Nanobody substitutions against a streptococcal SH3 domain-containing protein

Target, an SH3 domain-containing protein from Streptococcus: MKLYVSQNHRGEGKFPTFPKGTRVVNLSPCSNYPNWFSCEIVGMKTYVSADFLEGNALNRDYNPTELMVQVGDSVELLEVHFQWALVRFQEEIGWLPFSILRSSS

Starting nanobody, numbered sequentially along the chain: EVQLVESGGGLVKPGGSLRLSCAASGFTLGDYMNFWFRQAPGKEREFVSAIYTSGSTVYADSVKGRFTISRDNAKNSLYLQMNSLRAEDTAVYYCVTLVDVDGIAPEYWGQGTLVTVSS

Co-folded model of the target and the binder:
Amino acid sequence: MKLYVSQNHRGEGKFPTFPKGTRVVNLSPCSNYPNWFSCEIVGMKTYVSADFLEGNALNRDYNPTELMVQVGDSVELLEVHFQWALVRFQEEIGWLPFSILRSSS
Amino acid sequence: EVQLVESGGGLVKPGGSLRLSCAASGFTLGDYMNFWFRQAPGKEREFVSAIYTSGSTVYADSVKGRFTISRDNAKNSLYLQMNSLRAEDTAVYYCVTLVDVDGIAPEYWGQGTLVTVSS
């Protein structure tokens, strides 16, 4: 599904893709984002959705990178996890707030 | 026994180069994802670069274009070529591998090697 960016978004930098089974520690619920946790993965502070967890390990490959996009950019919607969307933008896969994505430009 | 041993750290002037090495023993490095991380004094540990089992690579924005990760499977060794070094690259650099055991991929860390970039 093709969606359009309605607000600029700046990501927090680039993360590697962590494979399924990678341990996730120091989970703490995000007050502003239901189903999401602050955590540490391989010594890096980041965030993860409960949809990606089996106990304290990733249940699938996970890359927490948020994309940098501008108003009018076109993205392909891959998955929605509560208030966040996993999208493809050009050759990059990463996260954007679902609230900034529209079905028409 | 799984062991990762870094070497090649030292003192270098801004604009200089260093090559870090990580020798792995007790497992085959190329079967797993390998990383370089760093930790500067008083700062949180940060991601530098990774190489996937496929040989594909990824870099933190702060080092892209200056650092190159590579793996030599015949020598069971991971490398980080660091060019155009800056003072902010001063840190202890760690070699890290995620070794999948029973669906859990515990992380194994080397002891680290110190890189100091100073005039």

All structures and outcomes here are computed predictions, and none has been tested by experiment.

1. Flag on M33G+G103Q: a large predicted affinity loss against the starting design. Binder M33, in CDR1, rests against target P16, while binder G103, in CDR3, only grazes target G21. The variant cannot be placed reliably on the target. Glycine at 33 removes a nonpolar partner for the proline ring, and glutamine at 103 may restrict the loop, so either could be responsible. The start remains the working design.

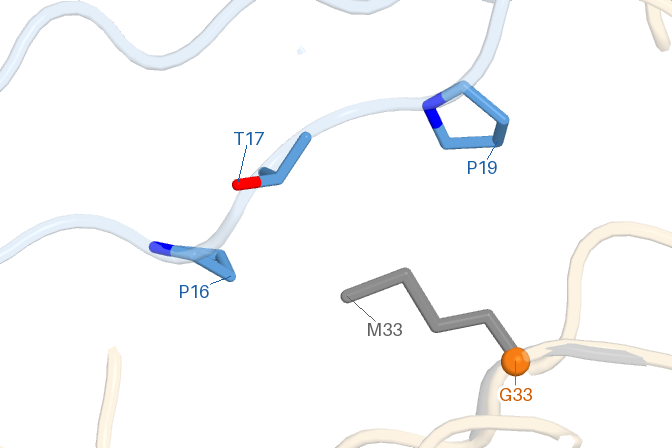
M33G near target P16, T17 and P19, with the variant laid onto the earlier pose, the old side chain gray, the new one orange and target residues blue. Dashes in these pictures mark polar contacts in a single prediction; the text counts only contacts that most of the models share.

2. The predicted binding outcome for V58F+A105D, compared with the working design, is a large loss. Binder V58 in CDR2 lies against target K14 and P16, and binder A105 in CDR3 makes a backbone-to-backbone hydrogen bond with target G21. No dependable pose emerges for the variant. A charge beside that backbone pairing may be costly to shield from water, but this trial does not separate it from the added ring at 58. The pair is not kept.

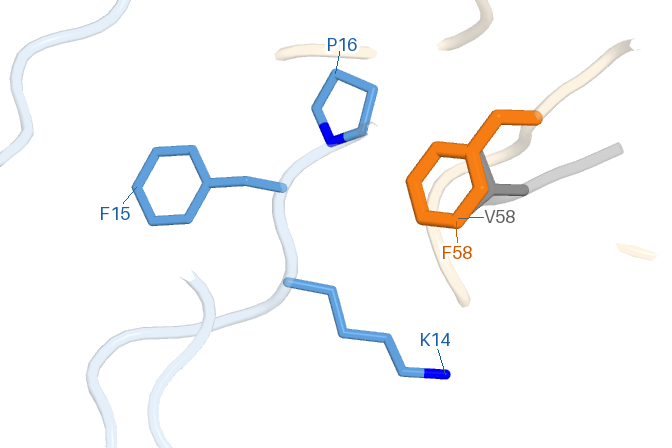
V58F beside target K14, F15 and P16.

3. The binder with I104V+E107D is predicted to underperform the working design by a wide margin. Both CDR3 positions are peripheral: I104 brushes target G21, and E107 brushes target V42 and G43. Each substitution trims a carbon and preserves the side chain's character, yet the binding mode becomes uncertain. Such light contacts do not explain the drop, and the working design stands.

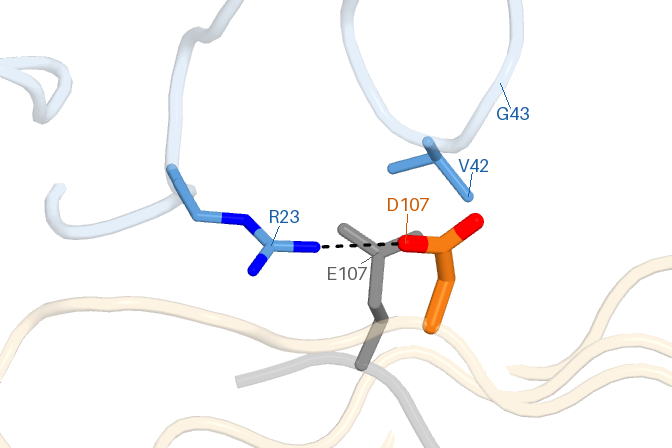
E107D with target R23, V42 and G43.

4. Our calculations indicate that F35Y+I104Y strongly disfavors complex formation. Binder F35 in CDR1 sits against target P16 and F18, whereas I104 hardly reaches target G21. The variant has no well-defined pose. A hydroxyl at 35 might lack a hydrogen-bond partner among these nonpolar rings, or the bulk of tyrosine at 104 might disturb CDR3. Neither substitution is retained.

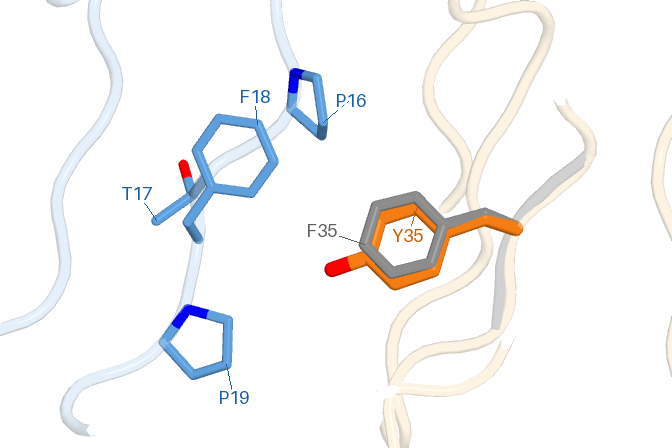
F35Y laid onto the earlier pose, with target P16, T17, F18 and P19.

5. The I104V+P106D variant's predicted affinity appears higher than that of the working design. Binder P106 in CDR3 has no consistent target contact, but D106 forms a salt bridge with target R23. V104 stays marginal, skimming target G21 and now R23 as well. Pairing a carboxylate with the positive arginine is a plausible source of the gain, although removing proline also frees the backbone, and neither substitution is tested alone. Both enter the working design.

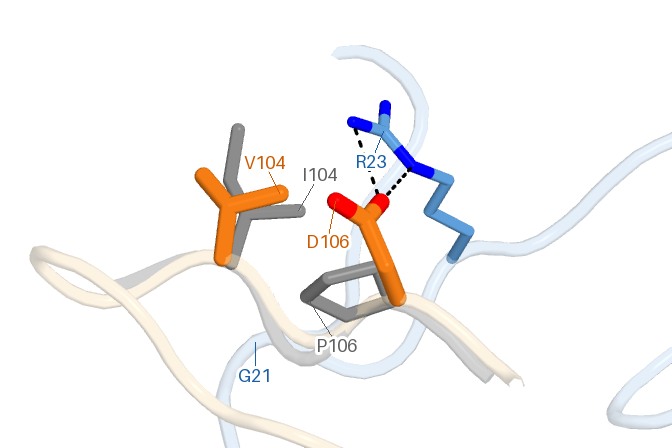
I104V+P106D beside target G21 and R23.

6. Flag on Y52W+V104H: a steep fall in predicted affinity. Binder Y52 in CDR2 leans on target T17 and hydrogen-bonds to its backbone, while V104 lightly touches target G21 and R23. The variant finds no convincing placement. Tryptophan is still aromatic, but it is larger and lacks the hydroxyl, so it may fail to reproduce that bond. Histidine at 104 could also contribute, and both are dropped.

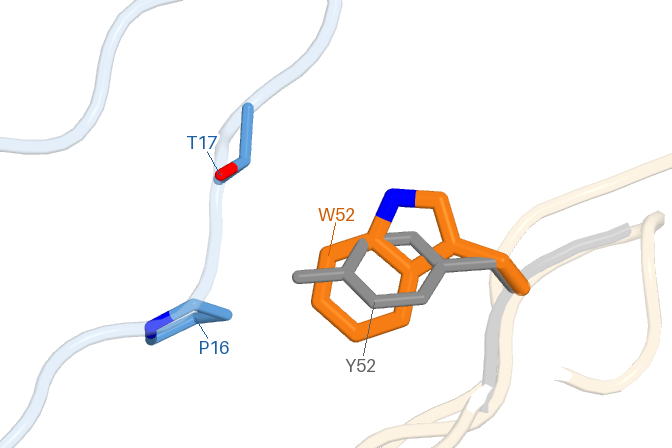
Y52W laid onto the earlier pose, next to target P16 and T17.

7. For Y52S, the computed binding outcome against the working design is a large loss. This trial isolates the binder tyrosine that meets target T17, and without it the pose is unresolved. Serine retains a hydroxyl but has neither the reach nor the flat surface of the ring. The inference is that the site needs the ring, to cover T17 or to deliver the hydroxyl to its backbone. Y52 stays.

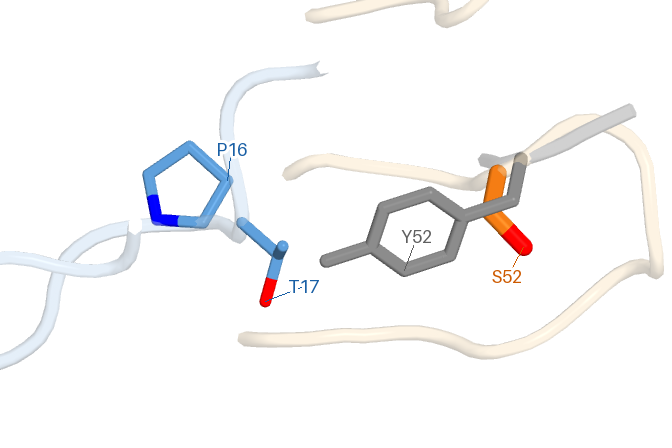
Y52S with target P16 and T17.

8. The binder with D106K is expected to fall far short of the working design. Binder D106 pairs with target R23, and lysine replaces that attraction with a like charge. No reliable complex is modelled. Loss of the salt bridge, possibly compounded by repulsion, is the likely cause, which supports the electrostatic reading of trial 5. D106 is retained.

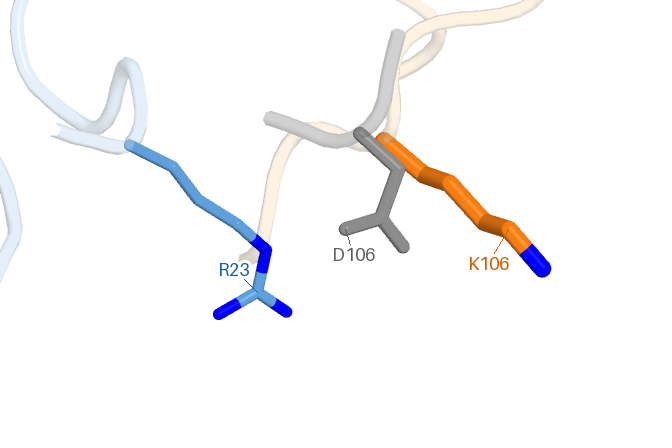
D106K laid onto the earlier pose, beside target R23.

9. Our calculations indicate that V58A+L98Q disfavors complex formation relative to the working design. Binder V58 contacts target K14 and P16, and L98 in CDR3 nestles against target P19 and V42. The variant adopts a different pose, in which A58 just reaches target P19 and Q98 lies along target R23, hydrogen-bonding to its backbone. Shrinking one nonpolar side chain and making the other polar probably undermines the original arrangement. The working design is unchanged.

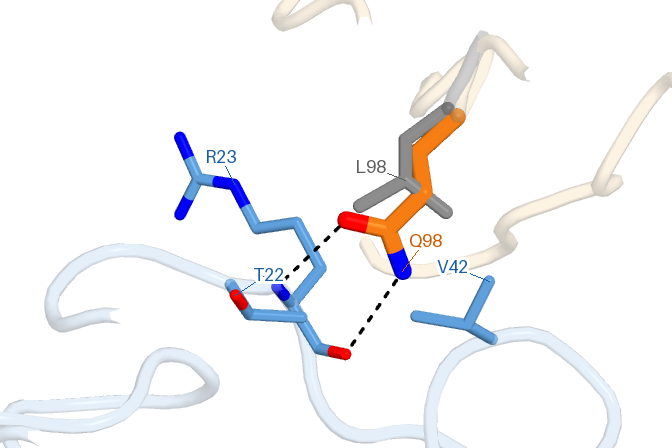
L98Q with target T22, R23 and V42, the old binder laid onto the new pose.

10. The modelled affinity of Y52R+D106E appears far lower than that of the working design. The substitutions alter both the binder's contact with target T17 and its salt bridge to target R23, and leave no trustworthy pose. Arginine trades a rigid ring for a flexible, charged chain. Glutamate keeps the negative charge but holds it farther out. Since replacing Y52 alone can be this damaging, the trial says little about E106. Neither is carried forward.

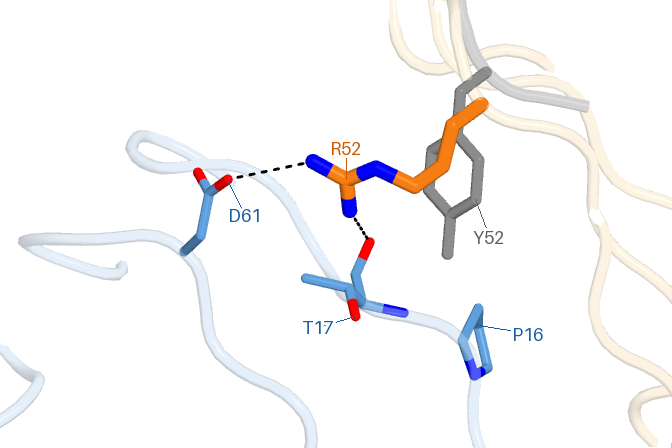
Y52R with target P16, T17 and D61.

11. Flag on V96M+E107M: a large loss of computed affinity. In CDR3, binder V96 makes glancing contact with target V42, as E107 does with target V42 and G43. Methionine could in principle suit a nonpolar neighbor, but the variant's position on the target is indeterminate. Crowding at 96 or loss of the acid at 107 may matter, though the contacts do not settle it. The pair is set aside.

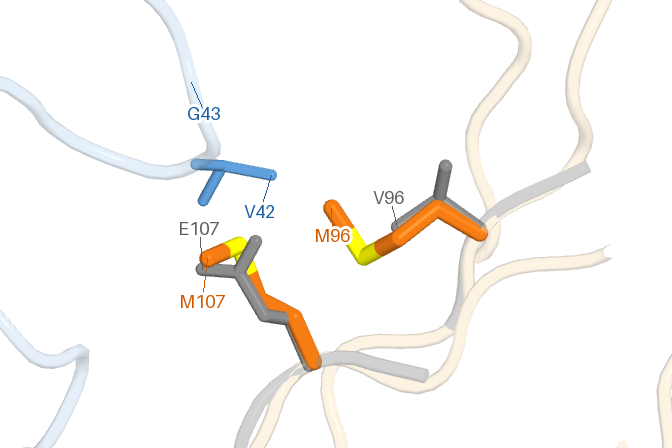
V96M+E107M laid onto the earlier pose, with target V42 and G43.

12. With the working design as the reference, the predicted binding outcome for V58Q+V96L is a loss. Binder Q58 keeps valine's contact with target P16, gives up the one with K14, and hydrogen-bonds to the backbone of target F15 and T17. L96 meets target V42 more fully than valine does. Elsewhere, binder D61 gains a salt bridge with target K14, and binder V104 settles against target R23. These additions do not explain the decline; the cost of stripping water from glutamine or accommodating leucine may outweigh them. Neither substitution is kept.

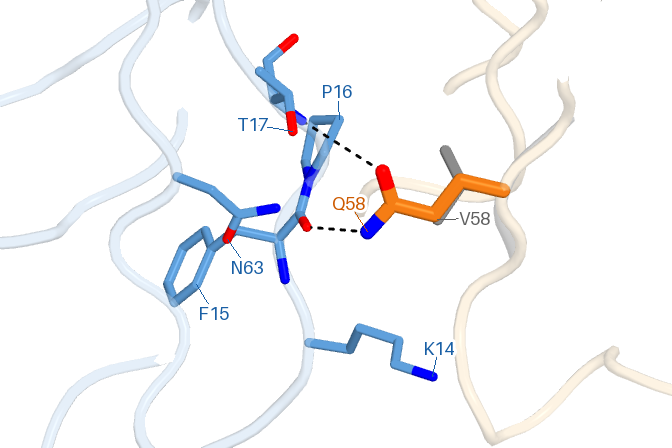
V58Q among target K14, F15, P16, T17 and N63.

13. The binder with E107I is predicted to underperform the working design severely. Binder E107 only skirts target V42 and G43, yet replacing it alone leaves no credible pose. The direct contacts are too slight to account for this. Together with trial 11, the result suggests that 107 prefers an acidic or polar residue, perhaps to maintain the shape or charge of CDR3. The substitution is discarded.

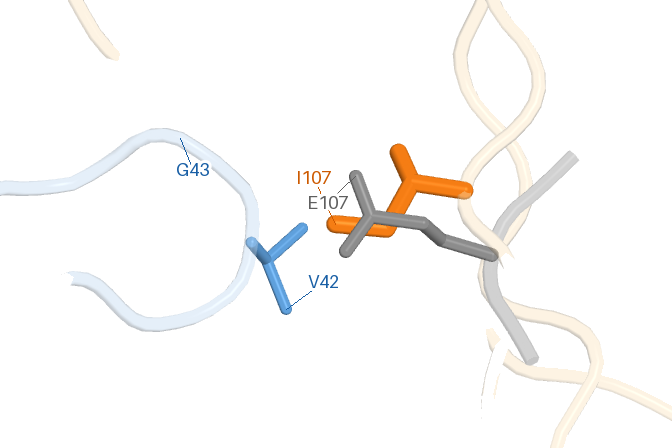
E107I beside target V42 and G43.

14. Our calculations indicate that V58F favors complex formation over the working design. Valine contacts target K14 and P16, and phenylalanine keeps both while adding target F15. The broader ring probably covers this loop better. The interface also adjusts elsewhere: binder F35 trades target P16 for V42, V104 closes against target R23, and A105 adds a backbone-to-backbone hydrogen bond with R23. Binder E44 loses its packing against target K45. V58F joins the working design, and its effect here points to A105D as the likelier problem in trial 2, although the background differs.

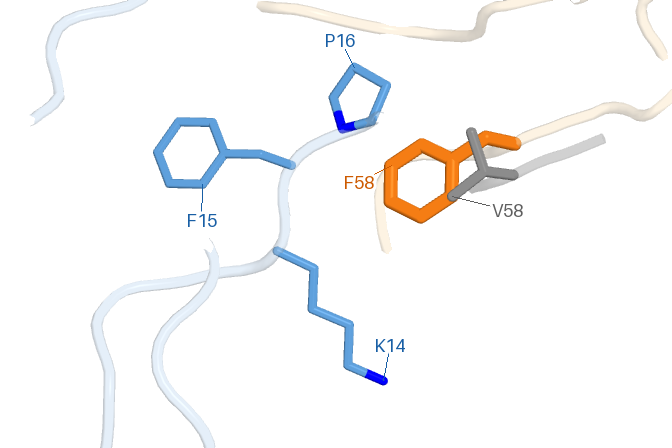
V58F with target K14, F15 and P16.

15. The A105M+E107D variant seems, by prediction, to have higher affinity than the working design. Binder M105 preserves alanine's backbone hydrogen bonds with target G21 and R23, and its longer side chain now lies against target P19 and G21. At 107, glutamate by this stage rests on target V42, and aspartate keeps both that contact and the charge. The added nonpolar surface is a reasonable explanation, but the substitutions are not separated. Both are carried forward. The working design now includes I104V+E107D, which fares poorly in trial 3, so that pair's effect apparently depends on the surrounding sequence.

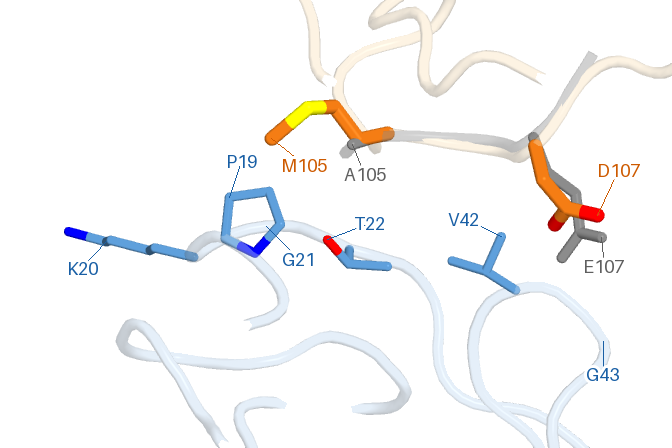
A105M+E107D with target P19, K20, G21, T22, V42 and G43.

16. Flag on Y52N+D106L: a sharp drop in expected affinity. Binder Y52 holds target T17 through packing and a hydrogen bond, while D106 lies against target R23 as well as pairing with its charge. The variant yields no settled pose. Asparagine is probably too short to stand in for tyrosine, and leucine cannot form a salt bridge. Either could suffice, given trials 7 and 8, and neither is adopted.

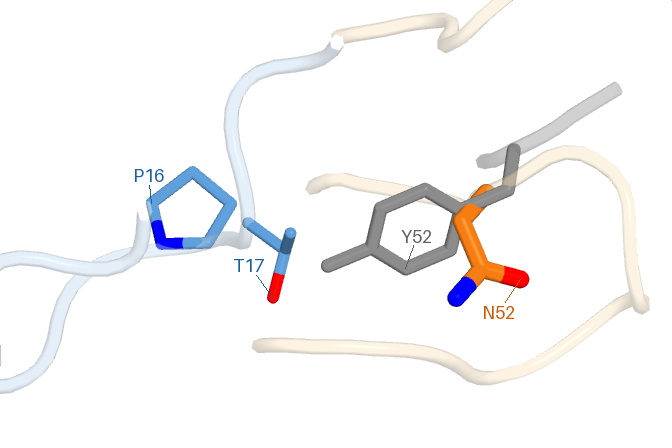
Y52N next to target P16 and T17.

17. The modelled binding outcome for L98F, relative to the working design, is a large loss. Binder L98 fits among target P19, T22 and V42, and with phenylalanine there the complex is no longer predicted with confidence. Both residues are hydrophobic, so shape is the likely issue: a wide, rigid ring may not fit where branched leucine does. L98 remains.

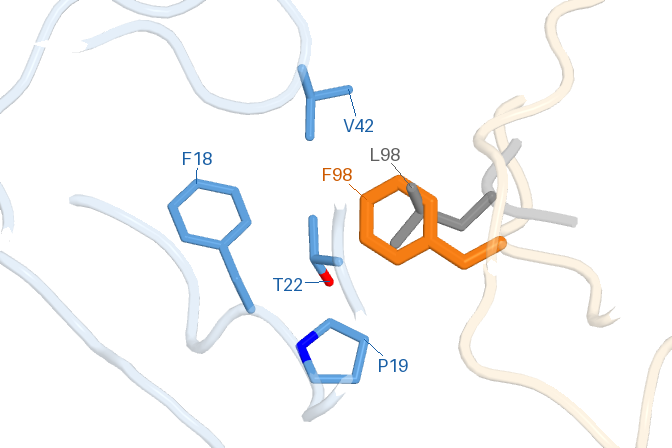
L98F among target F18, P19, T22 and V42.

The best design overall comes from trial 15 and carries V58F+I104V+A105M+P106D+E107D. It is predicted to bind far better than the start, and its interface is modelled with confidence.

Final sequence: EVQLVESGGGLVKPGGSLRLSCAASGFTLGDYMNFWFRQAPGKEREFVSAIYTSGSTFYADSVKGRFTISRDNAKNSLYLQMNSLRAEDTAVYYCVTLVDVDGVMDDYWGQGTLVTVSS

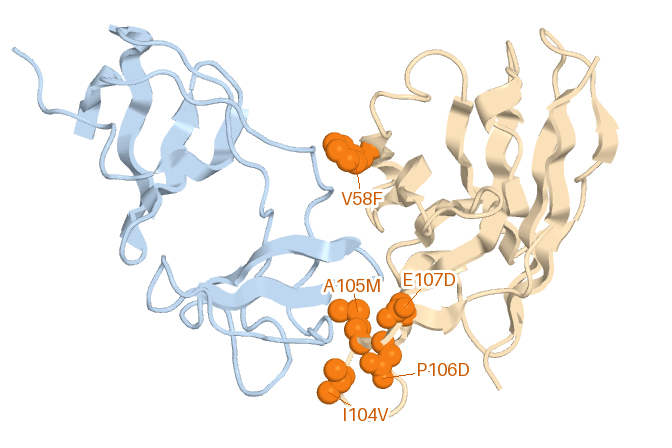
The whole final complex, with the target pale blue, the binder pale orange and the side chains that differ from the start as orange spheres.

The predictions favor a binder that covers the target's K14 to R23 loop and the nearby V42 to K45 stretch with nonpolar side chains and well-placed polar groups. In CDR2, they favor phenylalanine at 58 across target K14, F15 and P16, and tyrosine at 52 against target T17. Binder M33 and F47 also cover target P16, F35 and F37 meet target V42, and F37 and F47 meet target M44. Framework E44 pairs with target K45, though binder positions 37, 44 and 47 are never varied.

In CDR3, the predictions favor leucine at 98, a backbone at 105 that bonds with target G21 and R23, and aspartate at 106 opposite R23. Valine at 104 and methionine at 105 add packing in the best combination, with an acid retained at 107. They argue against replacing Y52, placing a positive charge at 106, enlarging 98 to an aromatic ring or making 107 hydrophobic. Variants that exchange nonpolar side chains at 58 or 98 for glutamine also rank lower, even when new hydrogen bonds form.